Biochemist: A tryptophan sits on a strand of this binding site, among histidines and acidic side chains. The target is a DUF4178 domain-containing protein from Bacteroidota, possibly just one domain of it.

Target sequence: MENNMKEIRLGQGLGKLIFGMTRDQAKAILGAPSEKEKYSLSDDGDDTEAWHYDDLGLSLSFDQENEWKLTSIAVSSEDYKLEGEVLIGREMEEILDSISKKDWGEPEEDEEVAEESPEHRLLHIDEATLSLWFENGVLTELQWGPFYENESVKWPS

Starting binder: GRRVRLEIHRPKRTDDYDLLAVRIYDDDDDDDDDDVLVRTVLRVDRNGPPRTTFRLTSSDPLDPDEVVFELTIEREQ

Predicted structure:
Amino acid sequence: MENNMKEIRLGQGLGKLIFGMTRDQAKAILGAPSEKEKYSLSDDGDDTEAWHYDDLGLSLSFDQENEWKLTSIAVSSEDYKLEGEVLIGREMEEILDSISKKDWGEPEEDEEVAEESPEHRLLHIDEATLSLWFENGVLTELQWGPFYENESVKWPS
Amino acid sequence: GRRVRLEIHRPKRTDDYDLLAVRIYDDDDDDDDDDVLVRTVLRVDRNGPPRTTFRLTSSDPLDPDEVVFELTIEREQ
């Protein structure tokens, strides 16, 4: 009843979606994705599977290392709110000012993104397991995952 | 086996390509220095084959034991 399917919950999930869900549980909530991608490393790394829901501006990632549980969510639509606010579409300066007031940690920029594509900037806030994509100075995507405790994933209860 | 952690961050998809920020961390050591083995950005052609493999190298020009990873990206409708 109080679950807003558009509510971003840092460290926890998105609406009814909760980090640690299985792929079957997520599919029961959202249905089949528009597209799946699988990422594989040759150096004995476990695979990652990404599900894209383009009409919803939403992507999910599941890791084989974590028994194919949900470990990342990304949103790119103005429909989604964090603490009652719509962040997608705001200017970078406004986002940074808002972050400084939220005690989420210090943002650090991924300089390789701007070097490869000057229209794009990527900021990470590791303490909140949060990443922010900007295009031409405007926030276009948020990505987040569960918190970590002692190098282990802290699954929400 | 060697323990590494893969992070992929990408923006909203475009018609021509996906831009992927890729990081691979060395995650098998107890010291506090989390080493980034690979930090790079890939352009993945949306009109290319459904399975693409990238060769990623850790860049330390003074280290003769350069580590090489192959990242395969496979798409499915």

Structural biologist: Every structure and binding effect here is computed, not measured. Each trial is compared with the reference, the best design so far.

Biochemist: Trial 1 gives the binder asparagine in place of His9, arginine in place of Lys12 and aspartate in place of Glu70. What do the originals touch?

Structural biologist: His9 lies against target Leu122, His124, Trp133 and Gln143, Lys12 grazes Glu135 and Glu141, and Glu70 pairs backbones with Ser42. The variant is predicted to bind better and becomes the reference. Asn9 adds a hydrogen bond to target Ser131, Arg12 forms salt bridges with Glu35 and Asp54, and Asp70 keeps the pairing. Either new polar contact could contribute.

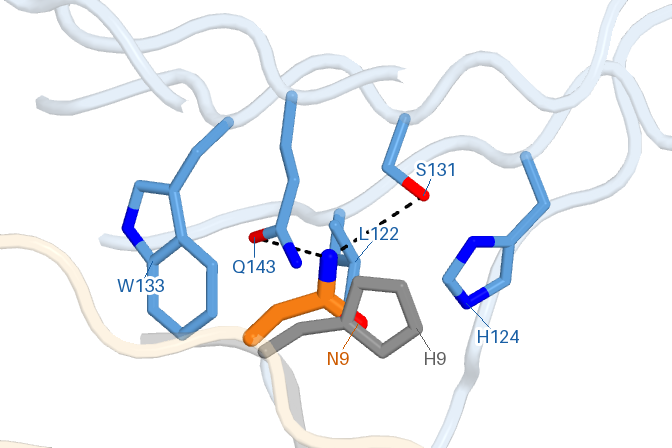
Asparagine in place of His9 near target Ser131, Trp133 and Gln143, with the old side chain gray, the new orange and the target blue. Here and below, any dashes link polar atoms that lie close in one sampled model; the description keeps to bonds found in a majority of the models.

Biochemist: What about histidine in place of Asn9, serine in place of Pro11 and isoleucine in place of Leu19?

Structural biologist: All three originals touch target Trp133, and Leu19 also meets His120. The score is essentially unchanged, so the reference stays. Ser11 and Ile19 preserve their contacts, while His9 still hydrogen-bonds to target Ser131, perhaps making these near-equivalent exchanges.

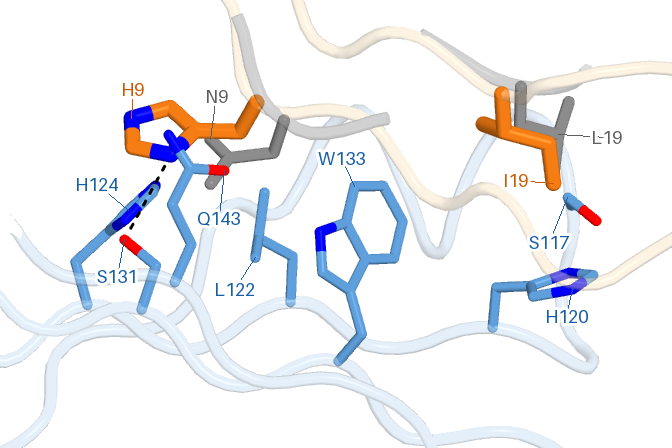
Histidine in place of Asn9 and isoleucine in place of Leu19, near target His120, Ser131 and Trp133.

Biochemist: Trial 3 has asparagine in place of Arg3, isoleucine in place of Leu20 and alanine in place of Leu71.

Structural biologist: Arg3 and Leu20 only brush target Asp44 and Tyr39, whereas Leu71 rests on Leu41. This design is inferior by the score. Asn3 and Ile20 make no lasting contact, and Ala71 scarcely reaches target Leu41. Lost hydrophobic packing is a plausible cause.

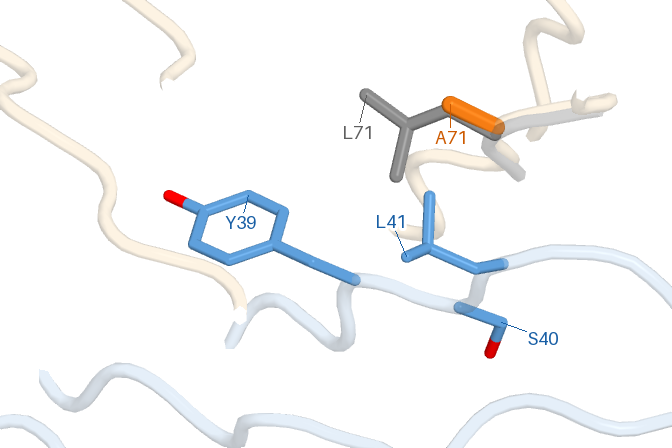
Alanine in place of Leu71, beside target Tyr39, Ser40 and Leu41.

Biochemist: And leucine in place of Val4, histidine in place of Arg10 and glutamate in place of Asp31?

Structural biologist: Arg10 forms a salt bridge with target Glu37; the others are peripheral. Predicted binding is about the same. The pose shifts, and His10 meets target His52, Asp54 and Glu141, possibly offsetting the lost bridge. Leu4 and Glu31 have no stable partners.

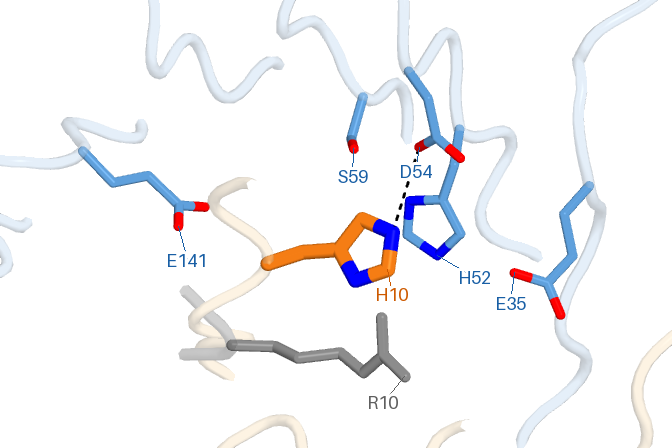
Histidine in place of Arg10 near target His52, Asp54 and Glu141, with the old binder overlaid on the new pose.

Biochemist: Trial 5 puts alanine in place of Arg10, serine in place of Asp32 and tryptophan in place of Phe69.

Structural biologist: Arg10 bridges to target Glu37, Asp32 skims Glu151, and Phe69 leans on Leu41. Again the score holds level. Ala10 makes little contact, while Ser32 and Trp69 keep their predecessors' partners. Binder Arg75 picks up target Glu37, which may make Arg10 dispensable.

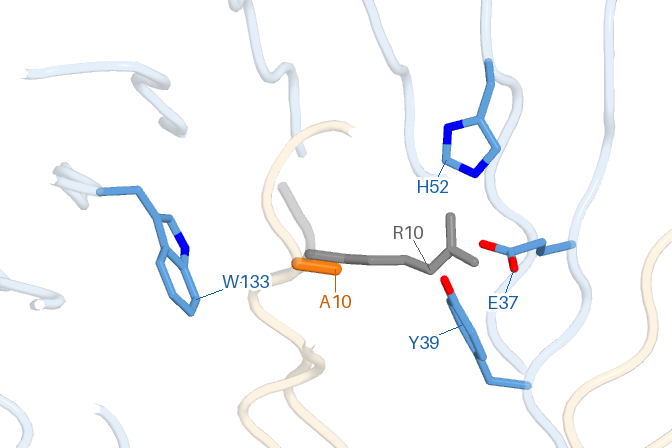
Alanine in place of Arg10, near target Glu37, Tyr39 and Trp133.

Biochemist: How about glycine in place of Asp70, lysine in place of Thr72 and phenylalanine in place of Glu76?

Structural biologist: These strand residues pair with the backbone of target Ser42, Ser40 and Lys36, respectively. No clear difference in binding is predicted. The pairing survives, probably because it needs no particular side chain. Lys72 adds packing on target Ser40, and Phe76 along Lys36 to Lys38, without evident benefit.

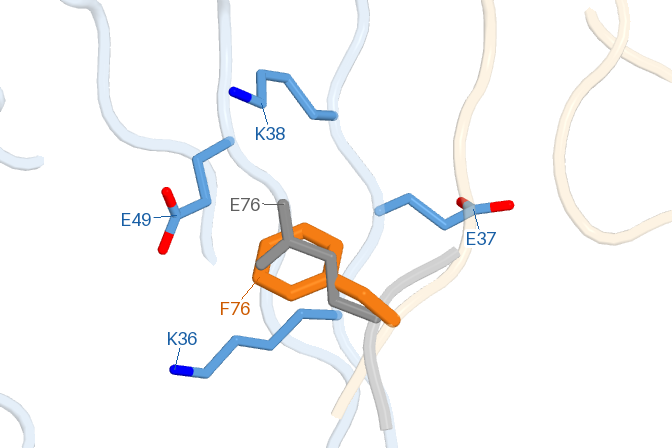
Phenylalanine in place of Glu76, beside target Lys36, Glu37, Lys38 and Glu49.

Biochemist: Trial 7 brings serine in place of Pro11, alanine in place of Leu62 and glycine in place of Asp65.

Structural biologist: Pro11 sits on target Trp133; the other two are loop residues without steady target contacts. The result is superior by the score, and all three edits enter the reference. Ser11 stays on Trp133, while binder Arg10 gains hydrogen bonds to target Tyr39 and Trp133. Ala62 and Gly65 remain out of contact. Removing proline may let the loop settle differently, but serine brought no net gain in trial 2, so the cause is uncertain.

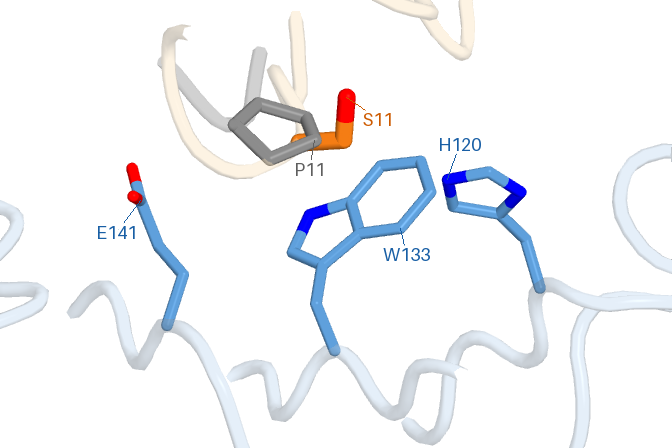
Serine in place of Pro11, near target His120, Trp133 and Glu141.

Biochemist: Then proline in place of Ser11, lysine in place of Arg12 and leucine in place of Asp63?

Structural biologist: Ser11 touches target Trp133. Arg12 now lies on Ser76 and Thr140 and bridges to Glu135, while Asp63 has no partner. The model predicts worse binding. Lys12 keeps the bridge but loses the packing, and with Pro11 present, binder Arg10 drops its bonds to target Tyr39 and Trp133. Leu63 makes no contact. Positive charge alone may not suffice at position 12.

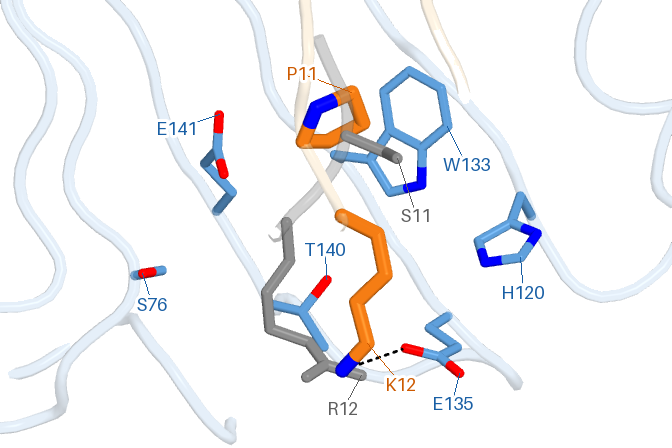
Lysine in place of Arg12 and proline in place of Ser11, near target Trp133, Glu135 and Thr140.

Biochemist: Trial 9 tries isoleucine in place of Arg12, lysine in place of Leu20 and asparagine in place of Thr72.

Structural biologist: Arg12 engages target Ser76, Glu135 and Thr140, Leu20 covers Tyr39, and Thr72 pairs with Ser40. By the score, the variant is inferior. Ile12 meets target His120 instead, Lys20 bonds to Glu37 and Tyr39, and Asn72 stays paired. The new polar bonds apparently cannot repay the lost arginine contacts and leucine packing.

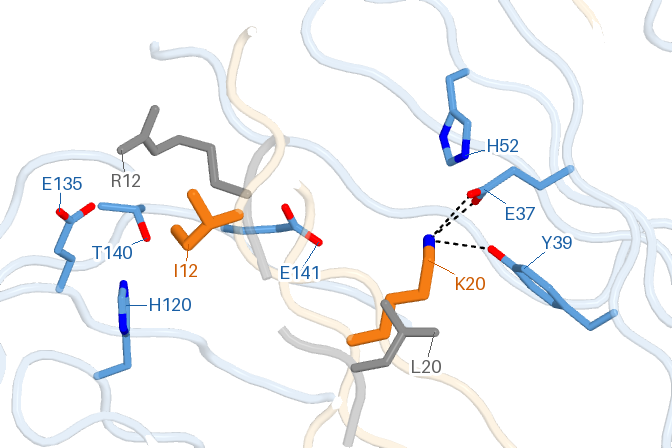
Isoleucine in place of Arg12 and lysine in place of Leu20, near target Glu37, Tyr39, His120 and Glu135.

Biochemist: What of asparagine in place of Arg10, histidine in place of Phe69 and lysine in place of Gln77?

Structural biologist: Arg10 hydrogen-bonds to target Tyr39 and Trp133; the others make glancing contacts. This one scores about even. Asn10 bonds to target Glu37, Tyr39 and Gln143, His69 to Asp43, and Lys77 rests on Glu35. Binder Arg12 loses its bridge to target Glu135, so that bridge seems replaceable.

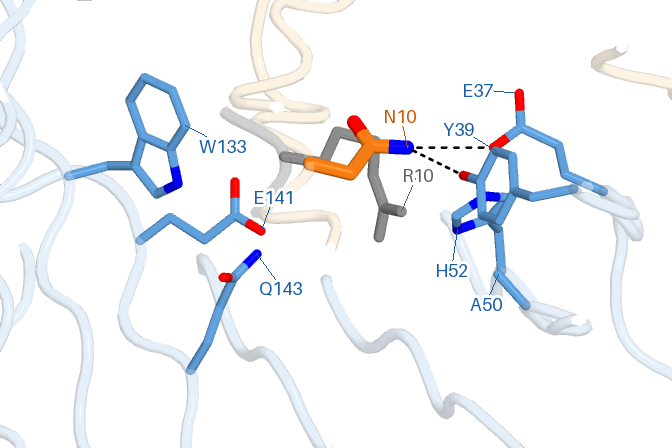
Asparagine in place of Arg10, near target Glu37, Tyr39 and Gln143.

Biochemist: Trial 11 uses tyrosine in place of Val4, histidine in place of Asn9 and lysine in place of Arg12.

Structural biologist: Val4 grazes target Leu41, Asn9 bonds to Ser131 and Trp133, and Arg12 spans Ser76, Glu135 and Thr140. Binding is predicted to be worse. Tyr4 meets target Asp44, His9 turns to Glu141 and Gln143, and Lys12 retains only Glu135. Suspicion falls on lysine, shared with trial 8, since its tip offers less surface and fewer hydrogen-bond donors than arginine's.

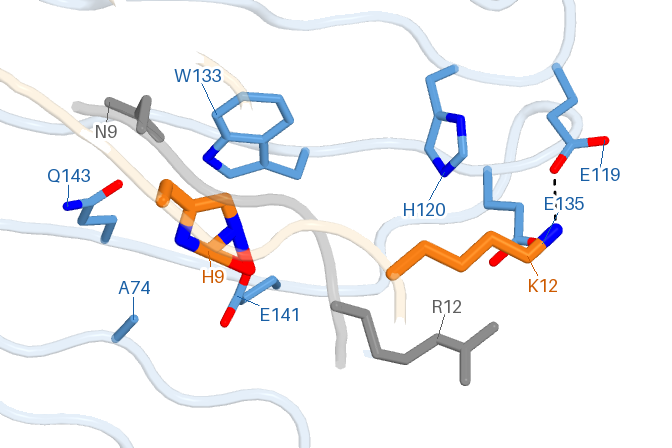
Histidine in place of Asn9 and lysine in place of Arg12, near target Trp133, Glu135, Glu141 and Gln143.

Biochemist: And methionine in place of Ile24, lysine in place of Arg39 and alanine in place of Val41?

Structural biologist: Ile24 contacts target Leu41. Binder Arg39 and Val41 face a target helix, both at Glu112, with Val41 also on Val113 and Glu116. The combination is inferior by the score. Yet all those partners remain, and Lys39 adds a salt bridge to Glu112. Alanine may fill the space less well, but the contacts give no clear explanation.

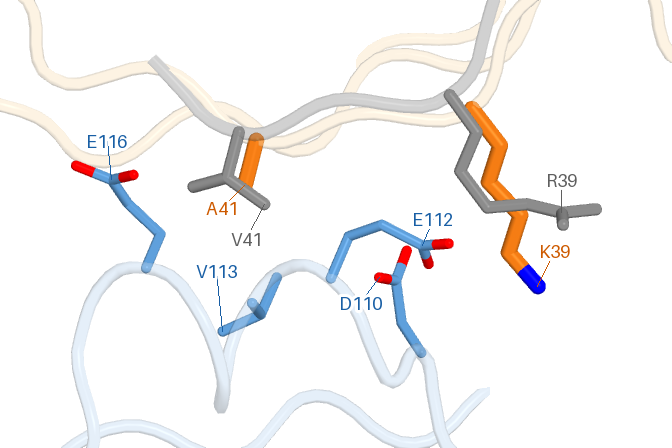
Alanine in place of Val41 and lysine in place of Arg39, against target Glu112, Val113 and Glu116.

Biochemist: Trial 13 has proline in place of Asp30, phenylalanine in place of Thr72 and serine in place of Glu76.

Structural biologist: Asp30 has no steady partner; Thr72 and Glu76 pair with target Ser40 and Lys36. The score hardly moves. Pro30 skims target Glu151, Phe72 spreads over Ser40 to Ser42, and both pairings persist, again suggesting that backbone matters most at 72 and 76.

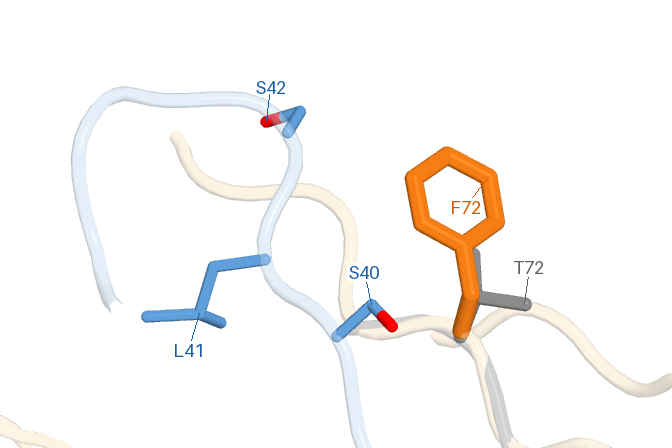
Phenylalanine in place of Thr72, beside target Ser40, Leu41 and Ser42.

Biochemist: What about histidine in place of Asn9, proline in place of Ser11 and leucine in place of Tyr17?

Structural biologist: Asn9 bonds to target Ser131 and Trp133, Ser11 touches Trp133, and Tyr17 brushes His120. Predicted binding stays comparable. His9 packs among target Leu122, His124, Trp133 and Gln143, Pro11 keeps Trp133, and Leu17 loses contact. Tolerance of both reversions further implicates Lys12 in trials 8 and 11.

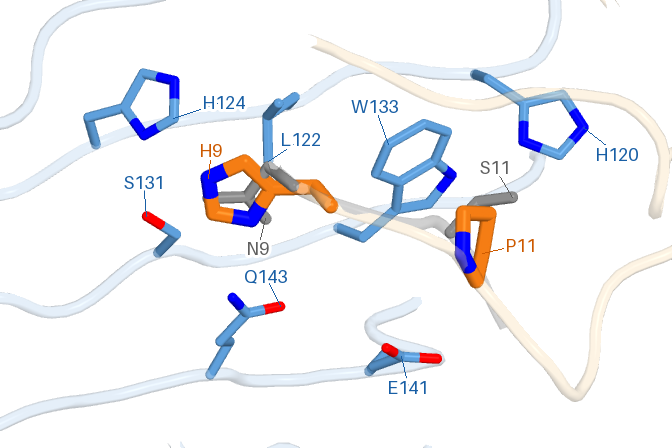
Histidine in place of Asn9 and proline in place of Ser11, near target Leu122, His124, Trp133 and Gln143.

Biochemist: Trial 15 puts alanine in place of Arg13, proline in place of Leu19 and tyrosine in place of Asp31.

Structural biologist: Arg13 binds target Glu35, Glu37, Asp54 and His52, Leu19 touches His120 and Trp133, and Asp31 sits near the like-charged Glu151. The score shows no real change. Ala13 meets target Thr140 and Glu141, Pro19 keeps its partners, and Tyr31 has none. Binder Arg12 takes over target Glu35 and His52, probably compensating for its neighbour.

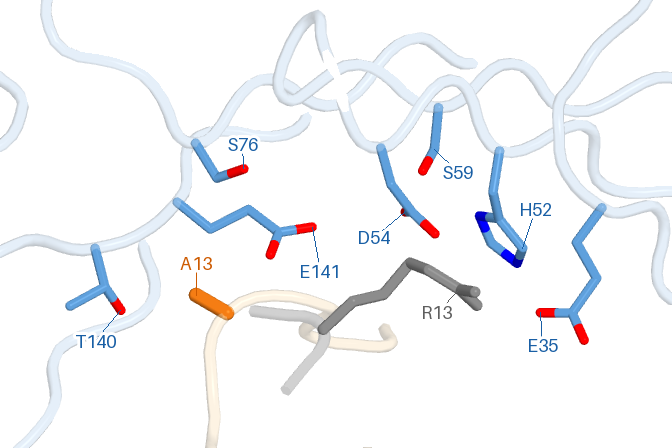
Alanine in place of Arg13, near target Glu35, His52, Asp54 and Thr140.

Biochemist: How about valine in place of Ile8, threonine in place of Ser11 and isoleucine in place of Gln77?

Structural biologist: Ile8 packs against target Tyr39 and bonds through its backbone to Gln143. Ser11 touches Trp133, and Gln77 grazes Ser34. This variant is predicted to bind far worse. Val8 and Thr11 keep their aromatic partners, and Ile77 remains marginal, but hydrogen bonds from binder positions 8, 9 and 10 disappear. Threonine's branch might disturb the loop, though similar losses are tolerated elsewhere, leaving the size of the drop unexplained.

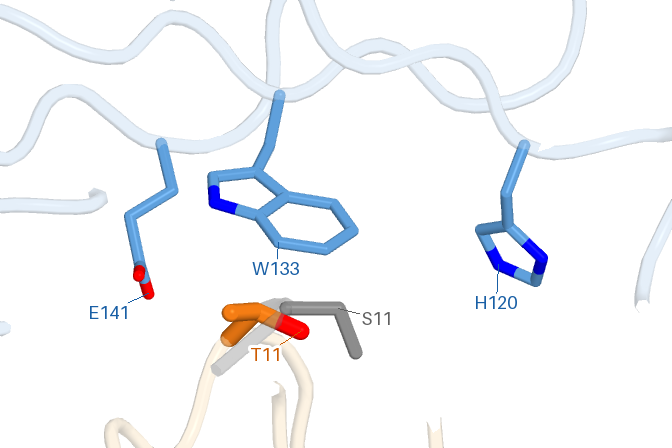
Threonine in place of Ser11, near target His120, Trp133 and Glu141.

Biochemist: Trial 17 brings phenylalanine in place of Leu19, glutamine in place of Leu20 and leucine in place of Ile73.

Structural biologist: Leu19 contacts target His120 and Trp133, while Leu20 and Ile73 lie on Tyr39. The design comes out inferior by the score. Phe19 extends to target Glu116 and Ser117, Gln20 hydrogen-bonds to Tyr39, and Leu73 adds Glu37. Despite the extra contacts, these side chains may fit less well than the originals.

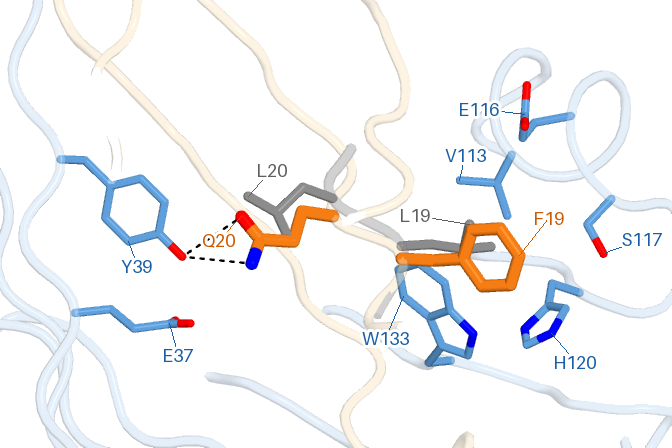
Phenylalanine in place of Leu19 and glutamine in place of Leu20, near target Tyr39, Glu116, His120 and Trp133.

Biochemist: And valine in place of Asn9, lysine in place of Asp30 and tyrosine in place of Glu76?

Structural biologist: Asn9 bonds to target Ser131 and Trp133, Asp30 lacks a partner, and Glu76 pairs with Lys36. Binding is predicted to be similar. Val9 packs on target Leu122, Ser131, Trp133 and Gln143, perhaps substituting for the hydrogen bonds. Lys30 grazes target Glu151, and Tyr76 stays paired while bonding to Glu49.

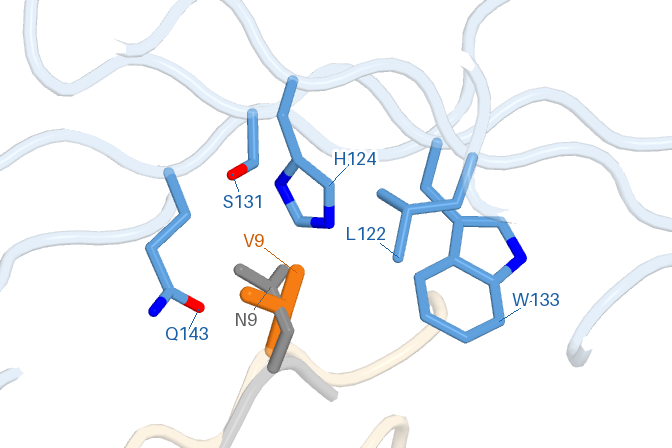
Valine in place of Asn9, near target Leu122, Ser131, Trp133 and Gln143.

Biochemist: Which design is best overall?

Structural biologist: The reference from trial 7, carrying Asn9, Ser11, Arg12, Ala62, Gly65 and Asp70. It is superior to the start by the score, with a confidently predicted interface.

Its sequence: GRRVRLEINRSRRTDDYDLLAVRIYDDDDDDDDDDVLVRTVLRVDRNGPPRTTFRLTSSDPADPGEVVFDLTIEREQ

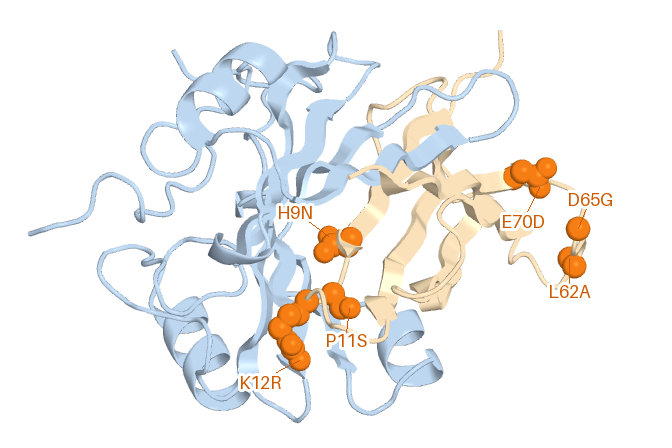
The final complex, with the target pale blue, the binder pale orange and side chains differing from the start as orange spheres.

Biochemist: So what does this target want?

Structural biologist: The predictions favor a binder strand, positions 70 to 76, paired with target Lys36 to Ser42, with considerable side-chain freedom at 70, 72 and 76. They favor aliphatic residues at binder 6, 8, 20, 24, 71 and 73 over target Tyr39 and Leu41, and valine at 41 against the helix.

Around target Trp133, binder position 9 accepts asparagine, histidine or valine, 11 serine or proline, and 19 leucine, isoleucine or proline. Position 10 is permissive. The acidic patches suit arginine, especially at binder 12, which appears able to cover for Arg13.

Because edits come in groups, the cautions are inferences: avoid replacing binder Arg12 or Leu20, shrinking Val41 or Leu71, and above all combining Val8, Thr11 and Ile77.